The target is a DNA-binding Lrp family transcriptional regulator from Paraburkholderia youngii.

Target sequence: MDEIDRKILAELQQDGRLTVTELSERIGLSLSPCQRRLRALEKARVISGYRAVIDPATIGLNFSAIVFATLREGSSQNIESFERALSDIPEITRAERLFGDPDYMLHVVTRDLKAFQVLYDRYLLTLPCVLRLSSTLVMKSIFEDRPLPL

Starting binder sequence: SIEREIRTTKGFMAWHKNAIAKLKAKLAKTKDRKERRDLREHIADNQRPYAILQKALRELRAMQ

In silico complex, binder last:
């Protein structure tokens, strides 16, 4: 990946709706080579996708928590079962497997605290292989999903 | 959606049911008293989530 490709990525991280014409003007290429580079980045999945960024508060998602999970056993089958089950819970917007204890970090968003409690009792505590959950409420979001340093 | 929650609930129930079956089979082959107690606790740890999910499934179906 060269300096021109880095500039393309930087511009698109600021505005993903740029037309190829607008992008070419900003990076100093003619249209055809700009388009070829952009298509190559998409085909290689350096650009893995485009999506709207939604403010959760505007759609009534006013509560979030970080939930840490420790599994009873660490067999590959149990890990697969747990991880597959996470995808069935759309309120989990981010999930990461960690080294050490706890085994997983989950970012959970809901309408309010009551909805979180229902979700917790019904679907988090009943996840495959769960030995222990601990949760902490998000007091304030400082920033999220900032542009990557290029 | 209620349909997605029903699918999730059924999927989690199936997992716990299979886990219980495997643990009961192991318990039938186990003679050590301490190991048998640990297996019975592990079975109970799957039975409780299963019961929660059964109740959830009834509630979800009543909402359709």

Every structure and outcome here was computed, and no affinity was measured.

## Mutant 1: Asp45 and Leu53

With glutamate in place of Asp45 and isoleucine in place of Leu53, computed binding went down sharply from the starting design, the initial baseline. Both positions lay on the binder's second helix, where Asp45 had formed a salt bridge with the target's Arg72 and Leu53 had rested against the target's Thr126. The changes kept charge and hydrophobicity but altered shape. The model could not place this mutant reliably, leaving the cause open.

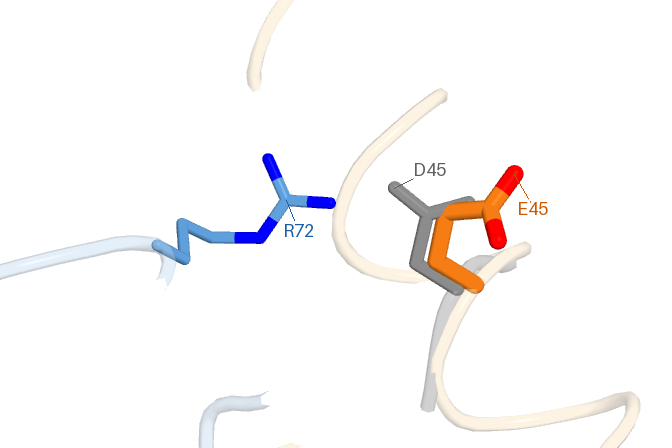
Glutamate in place of Asp45 near the target's Arg72, overlaid on the baseline pose, with the old side chain gray, the new one orange and the target blue. Here and below, any dashes link polar atoms that lie close in one sampled model; a bond that most other predictions lack is treated as absent in the text.

## Mutant 2: Phe12 and Lys22

Lysine in place of Phe12, together with isoleucine in place of Lys22, was predicted to bind far worse. No dependable complex emerged. On the binder's first helix, Phe12 had nestled among the target's Ala85, Ile89, Tyr123, Thr126 and Leu127, while Lys22 had no consistent partner. Putting a charge into that largely hydrophobic pocket was the likelier problem.

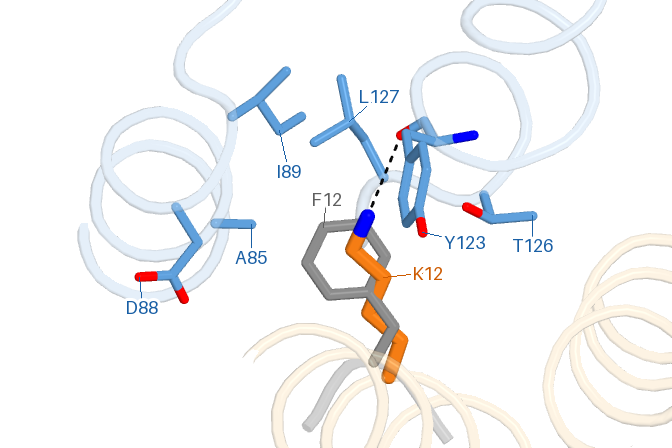
Lysine in place of Phe12, with the target's Ala85, Ile89, Tyr123, Thr126 and Leu127.

## Mutant 3: Thr9 and Pro49

The next mutant had serine in place of Thr9 and threonine in place of Pro49, and predicted binding was much weaker. Thr9 had hydrogen-bonded to the target's Tyr123, and Pro49 had leaned on the target's Thr126. Serine retains a hydroxyl but lacks threonine's methyl group. With the mutant's position uncertain, neither change could be singled out.

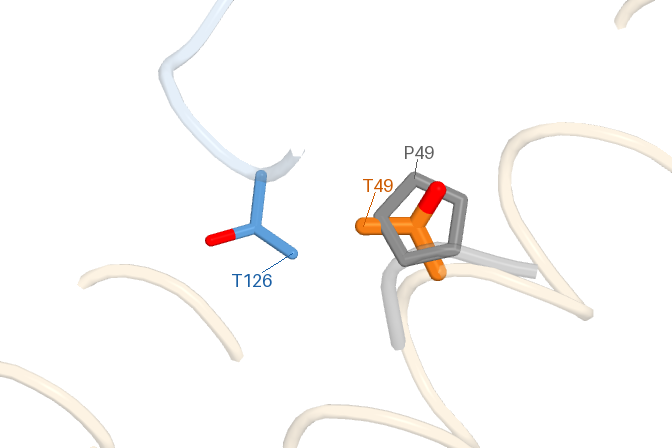
Threonine in place of Pro49 near the target's Thr126, overlaid on the baseline pose.

## Mutant 4: Pro49 and Met63

With asparagine in place of Pro49 and glutamate in place of Met63, computed binding went up, and this mutant became the baseline. Asn49 kept the contact with the target's Thr126, and the binder's Leu53 now also reached the target's Tyr123. Position 63 had no regular contact before or after. Removing a proline restores a backbone hydrogen-bond donor and may have let the second helix settle differently, though neither change was tested alone.

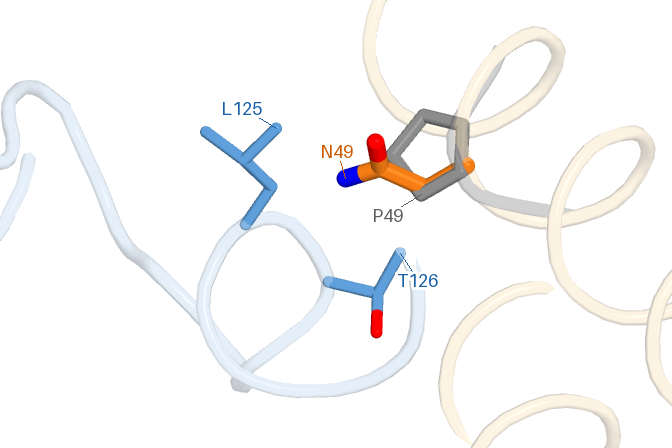
Asparagine in place of Pro49, with the target's Leu125 and Thr126.

## Mutant 5: Asn49 and Glu59

Arginine in place of Asn49 and leucine in place of Glu59 were together predicted to be strongly deleterious. The model found no convincing way to dock the mutant. Arginine is much longer than the asparagine that had sat against the target's Thr126, and leucine cannot reproduce Glu59's salt bridge with the target's Arg122. Either could have contributed.

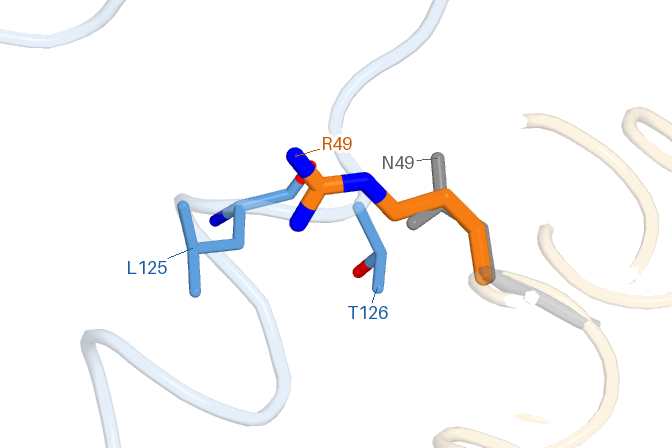
Arginine in place of Asn49 near the target's Leu125 and Thr126, overlaid on the baseline pose.

## Mutant 6: Arg4 and Asn49

A binder with tyrosine in place of Arg4 and glutamine in place of Asn49 was far less likely to bind, by the model. Arg4 had donated a hydrogen bond to the backbone of the target's Asp88 and lain against the target's Pro90, an arrangement a rigid ring might struggle to copy. Glutamine lengthened the amide side chain facing the target's Thr126. No trustworthy structure was available to separate these effects.

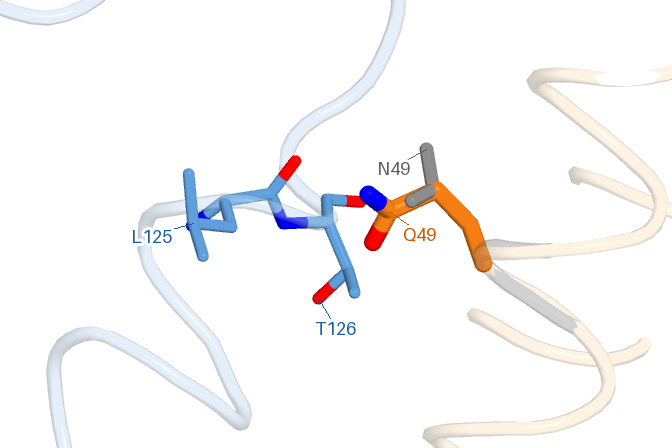
Glutamine in place of Asn49 near the target's Leu125 and Thr126, overlaid on the baseline pose.

## Mutant 7: Phe12 and Ile52

Predicted binding was far weaker with alanine in place of Phe12 and valine in place of Ile52, and the binding mode became uncertain. Ile52, which had touched the target's Thr126, lost only one carbon. Phe12 lost its entire ring, which would probably leave the pocket between the target's Ala85 and Leu127 largely empty.

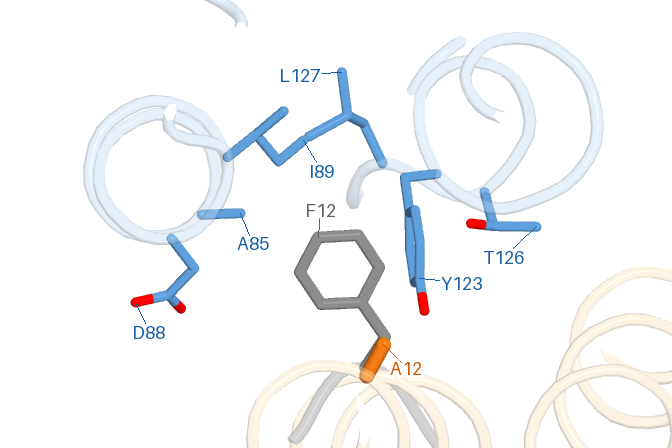
Alanine in place of Phe12, overlaid on the baseline pose, with the target's Ala85, Ile89, Tyr123 and Leu127.

## Mutant 8: Arg4 and Phe12

Phenylalanine in place of Arg4, paired with threonine in place of Phe12, sent computed binding down steeply. Again the model could not settle on a complex. A phenyl ring cannot donate Arg4's hydrogen bond to the backbone of the target's Asp88, and threonine seemed too small and polar to stand in for Phe12 among its five target neighbors.

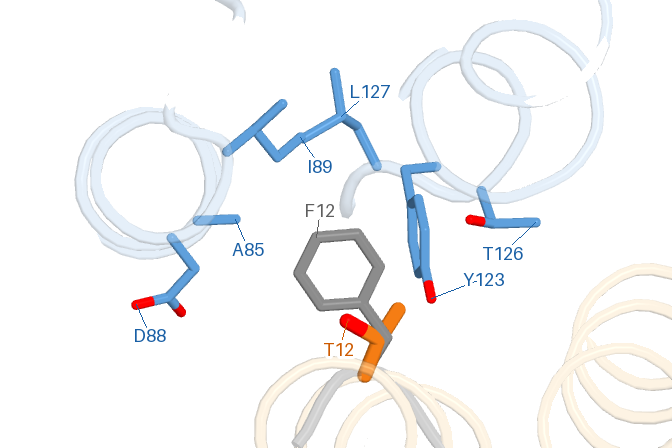
Threonine in place of Phe12, overlaid on the baseline pose, with the target's Ala85, Ile89, Tyr123 and Leu127.

## Mutant 9: His42 and Ile52

With tryptophan in place of His42 and threonine in place of Ile52, the binder was predicted to bind much worse. His42 had touched and hydrogen-bonded to the target's Arg72. The bulkier tryptophan instead met the target's Leu125, Arg132 and Leu133, hydrogen-bonding to the backbone of the last, while Thr52 lost hold of the target's Thr126.

The whole binder shifted. Its Glu5 lost the links to the target's Arg122 and Tyr123, and its Thr8 lost a hydrogen bond to the backbone of the target's Asp88. The new contacts apparently did not make up for the old ones.

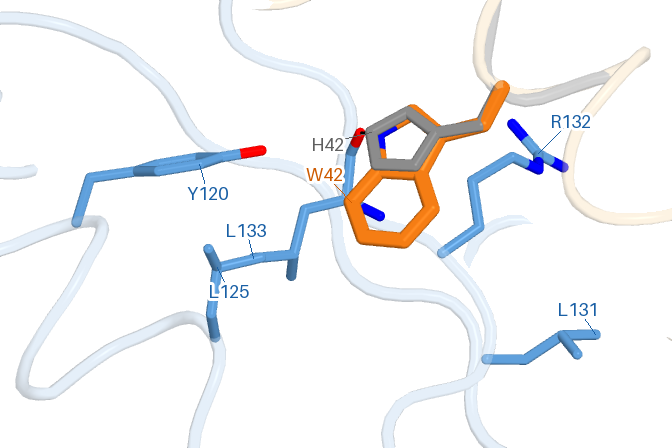
Tryptophan in place of His42, with the old binder overlaid on the new pose, near the target's Leu125, Arg132 and Leu133.

## Mutant 10: His16 and Ile52

Phenylalanine in place of His16 and leucine in place of Ile52 made predicted binding much weaker, with no reliable placement on the target. Both original residues had engaged the target's Thr126, His16 through a hydrogen bond to its backbone and Ile52 through packing. Phenylalanine has no ring nitrogen to make that bond, and leucine branches differently from isoleucine, so either contact may have suffered.

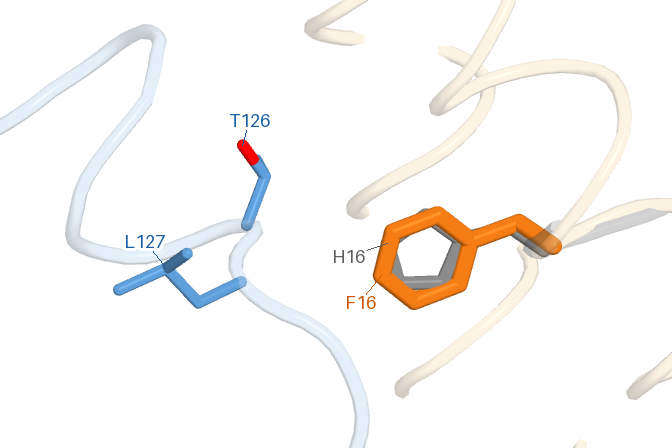
Phenylalanine in place of His16 near the target's Thr126 and Leu127, overlaid on the baseline pose.

## Mutant 11: Arg4 and Ala56

The combination of lysine in place of Arg4 and glutamate in place of Ala56 was predicted to be highly deleterious. Lysine kept the charge but not the broad guanidinium group of Arg4, which had bonded to the backbone of the target's Asp88. Ala56 had sat against the target's Arg122. Glutamate might seem a natural partner there, but the model gave no credible complex in which to judge it.

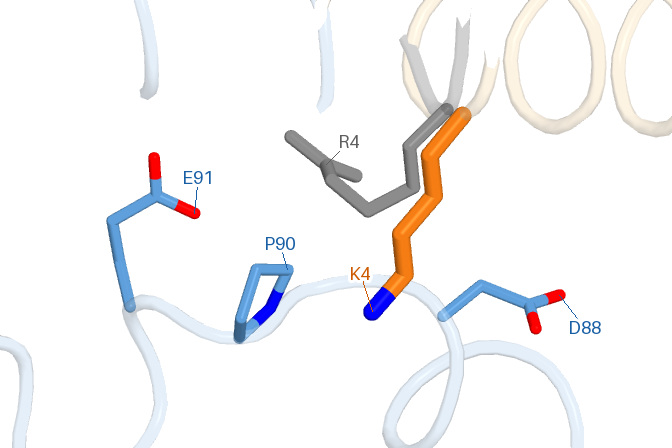
Lysine in place of Arg4 near the target's Asp88, Pro90 and Glu91, overlaid on the baseline pose.

## Mutant 12: Trp15 and Ala19

Tyrosine in place of Trp15, along with glutamate in place of Ala19, made predicted binding stronger, and both changes entered the baseline. Trp15 had hydrogen-bonded to the target's Ser81 and touched its Ser81, Pro128 and Cys129. The smaller Tyr15 kept only Pro128, and position 19 made no lasting contact in either form. The contacts therefore did not explain the gain.

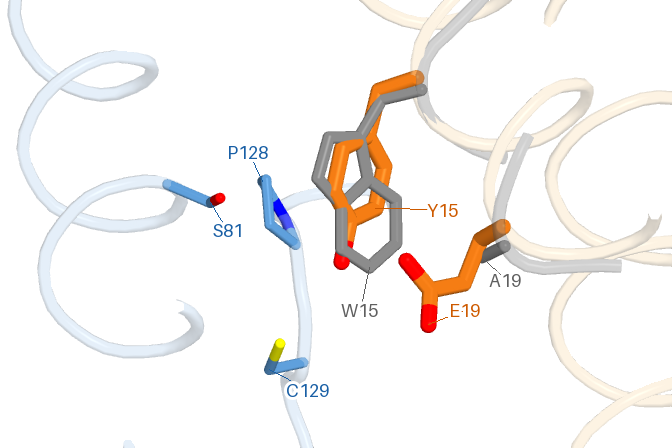
Tyrosine in place of Trp15 and glutamate in place of Ala19, with the target's Ser81, Pro128 and Cys129.

## Mutant 13: Phe12 and Tyr15

Computed binding went down a long way with isoleucine in place of Phe12 and phenylalanine in place of Tyr15. Phe15 added the target's Ser81 and Cys129 to its contact with Pro128, but Ile12 reached only the target's Ala85, giving up Ile89, Tyr123, Thr126 and Leu127. This suggested that the pocket called for the reach and flat shape of a ring as well as hydrophobicity.

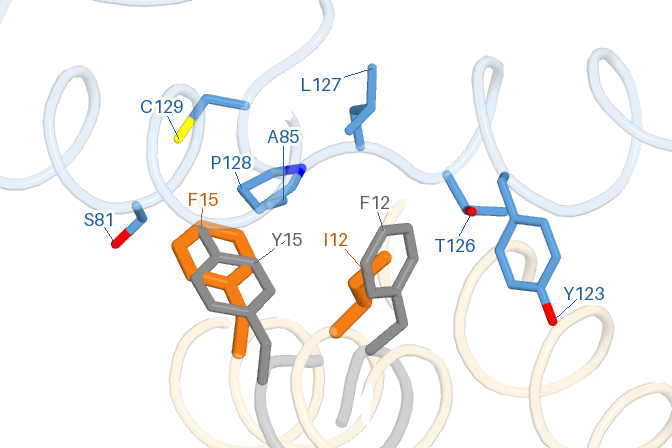
Isoleucine in place of Phe12 and phenylalanine in place of Tyr15, with the target's Ser81, Ala85, Tyr123, Pro128 and Cys129.

## Mutant 14: Phe12 and Leu60

Given methionine in place of Phe12 and tyrosine in place of Leu60, the binder was much less likely to bind, by the model. Methionine retained the target's Tyr123 and Thr126 but missed Ala85, Ile89 and Leu127. Leu60 had only grazed the target's Arg122 and Tyr123, whereas Tyr60 hydrogen-bonded to both and lay against Tyr123. Meanwhile the binder's Glu5 lost its bonds to those same residues, so Tyr60 may simply have displaced it.

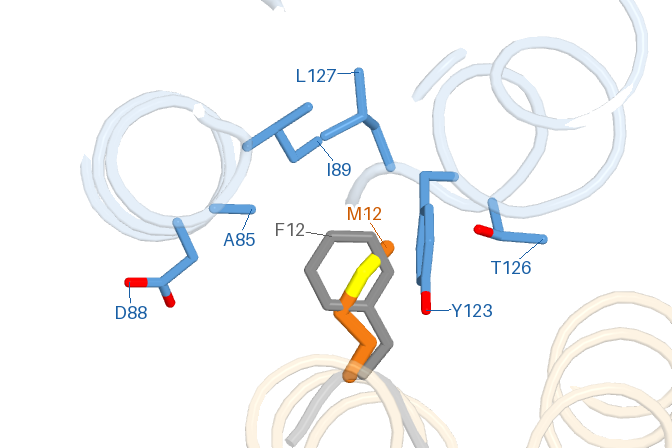
Methionine in place of Phe12, with the target's Ala85, Ile89, Tyr123, Thr126 and Leu127.

## Mutant 15: Asp45 and Leu53

Glutamate in place of Asp45, this time with valine in place of Leu53, was predicted to bind far worse. The complex could not be modelled with confidence. Leu53 had spanned the target's Tyr123 and Thr126, and valine, like isoleucine in mutant 1, branches close to the backbone and might fit less well. Both mutants also lengthened the acid facing the target's Arg72, so the cause remained ambiguous.

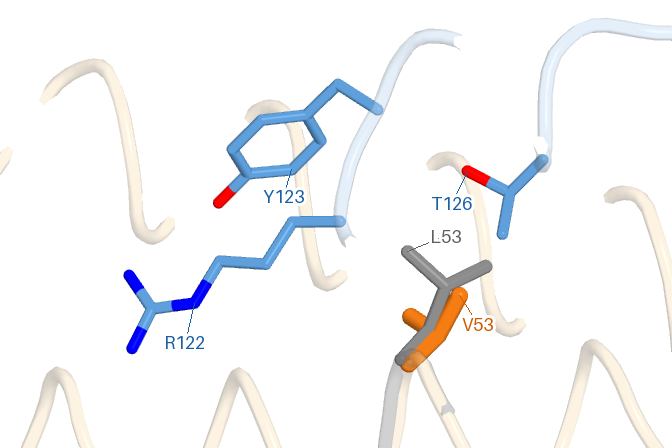
Valine in place of Leu53 near the target's Arg122, Tyr123 and Thr126, overlaid on the baseline pose.

## Mutant 16: Asp45 and Glu59

Predicted binding was weaker with glutamate in place of Asp45 and aspartate in place of Glu59. Glu45 preserved the salt bridge with the target's Arg72, while the shorter Asp59 lost its bridge and only brushed the target's Arg122. The drop was milder than in mutants 1 and 15, which hinted that their changes to Leu53 had mattered.

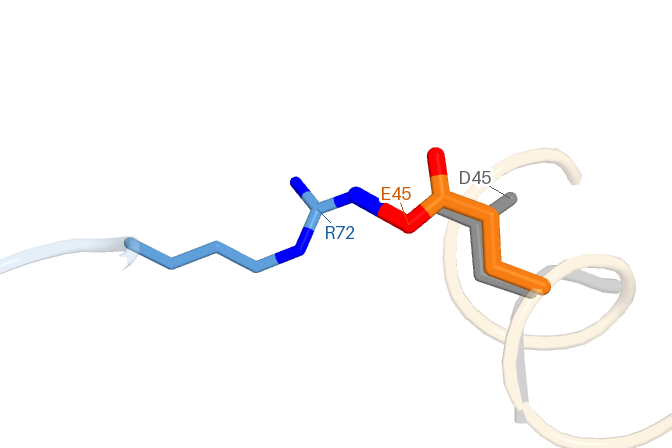
Glutamate in place of Asp45, with the target's Arg72.

## Mutant 17: Ile52 and Glu59

Valine in place of Ile52 and aspartate in place of Glu59 were together predicted to be about neutral, and the baseline stayed as it was. Val52 still rested on the target's Thr126, and Asp59 again fell short of a salt bridge with the target's Arg122. That bridge thus looked dispensable here, pointing suspicion toward Glu45 in mutant 16. The result also implicated the loss of Phe12 in mutant 7.

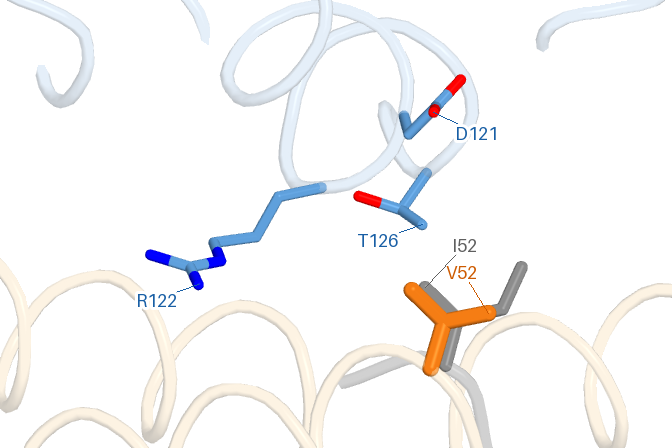
Valine in place of Ile52, with the target's Asp121, Arg122 and Thr126.

## Mutant 18: Thr9 and Ala56

With isoleucine in place of Thr9 and tyrosine in place of Ala56, computed binding went down markedly. Ile9 touched the target's Tyr123 but had no hydroxyl to keep the hydrogen bond. Tyr56, like alanine, lay against the target's Arg122. The binder's Tyr15 gained a contact with the target's Ser81, while its Leu53 lost the target's Tyr123. The missing hydrogen bond, the added bulk or both may have been responsible.

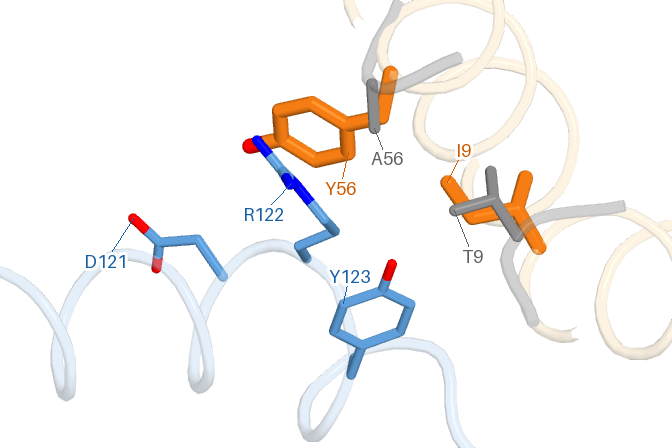
Tyrosine in place of Ala56 and isoleucine in place of Thr9, with the target's Asp121, Arg122 and Tyr123.

## Mutant 19: Lys22 and Ile52

A mutant with arginine in place of Lys22 and alanine in place of Ile52 was predicted to bind worse. Arg22 lost what had been only a faint contact with the target's Gln77. Ala52 no longer reached the target's Thr126, and neighboring Leu53 came away from the target's Tyr123. Alanine was probably too small to preserve the packing that valine had maintained.

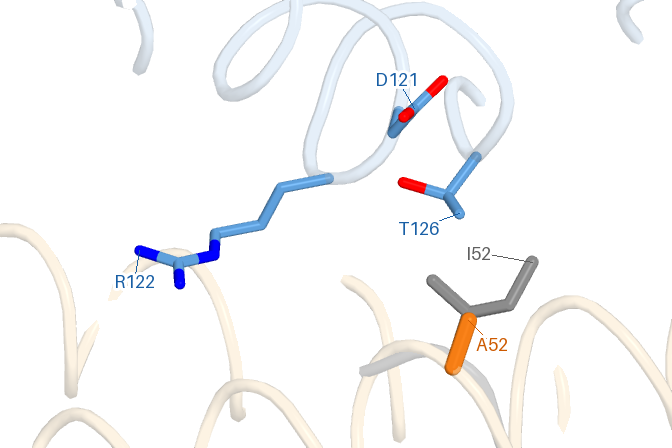
Alanine in place of Ile52, with the target's Asp121, Arg122 and Thr126.

## What this target wants from a binder

The best design was mutant 12, which carried tyrosine in place of Trp15, glutamate in place of Ala19, asparagine in place of Pro49 and glutamate in place of Met63. Its interface was modelled with confidence, and it was predicted to bind far better than the starting design.

Final binder sequence: SIEREIRTTKGFMAYHKNEIAKLKAKLAKTKDRKERRDLREHIADNQRNYAILQKALRELRAEQ

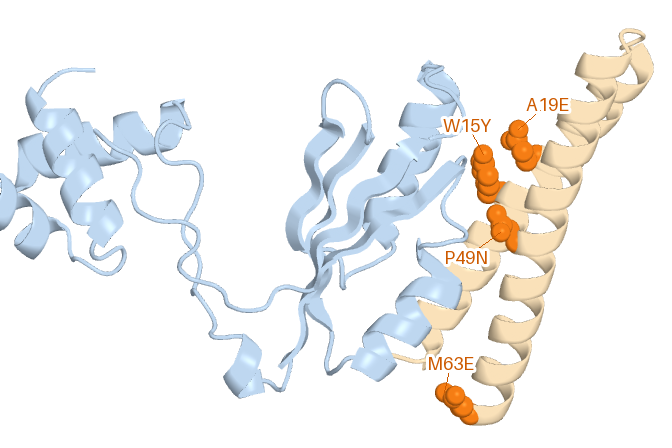
The final complex, with the target pale blue, the binder pale orange and the side chains that differ from the start as orange spheres.

Because changes always came in pairs, the preferences at single positions are inferences. Most clearly, the predictions favored phenylalanine at binder position 12, filling the pocket formed by the target's Ala85, Ile89, Tyr123, Thr126 and Leu127. Charged, small, branched and flexible replacements all accompanied large predicted losses.

Around that ring, they favored keeping the first helix's polar contacts: Glu5 with the target's Arg122 and Tyr123, Thr9 with its Tyr123, and Thr8 and His16 with the backbone of its Asp88 and Thr126, respectively. Arg4 lay against the target's Pro90, and Tyr15 against its Pro128.

On the second helix, they favored asparagine at 49, isoleucine or valine at 52 and leucine at 53, all gathered on the target's Thr126. They also favored a small alanine at 56 beside the target's Arg122, and His42 and Asp45 facing its Arg72. Glu59's salt bridge seemed less important.

The predictions argued against replacing Phe12, removing the hydrogen-bonding side chains of the first helix's core contacts, or adding large rings at 42, 56 or 60, where any new contacts came alongside the loss of established ones.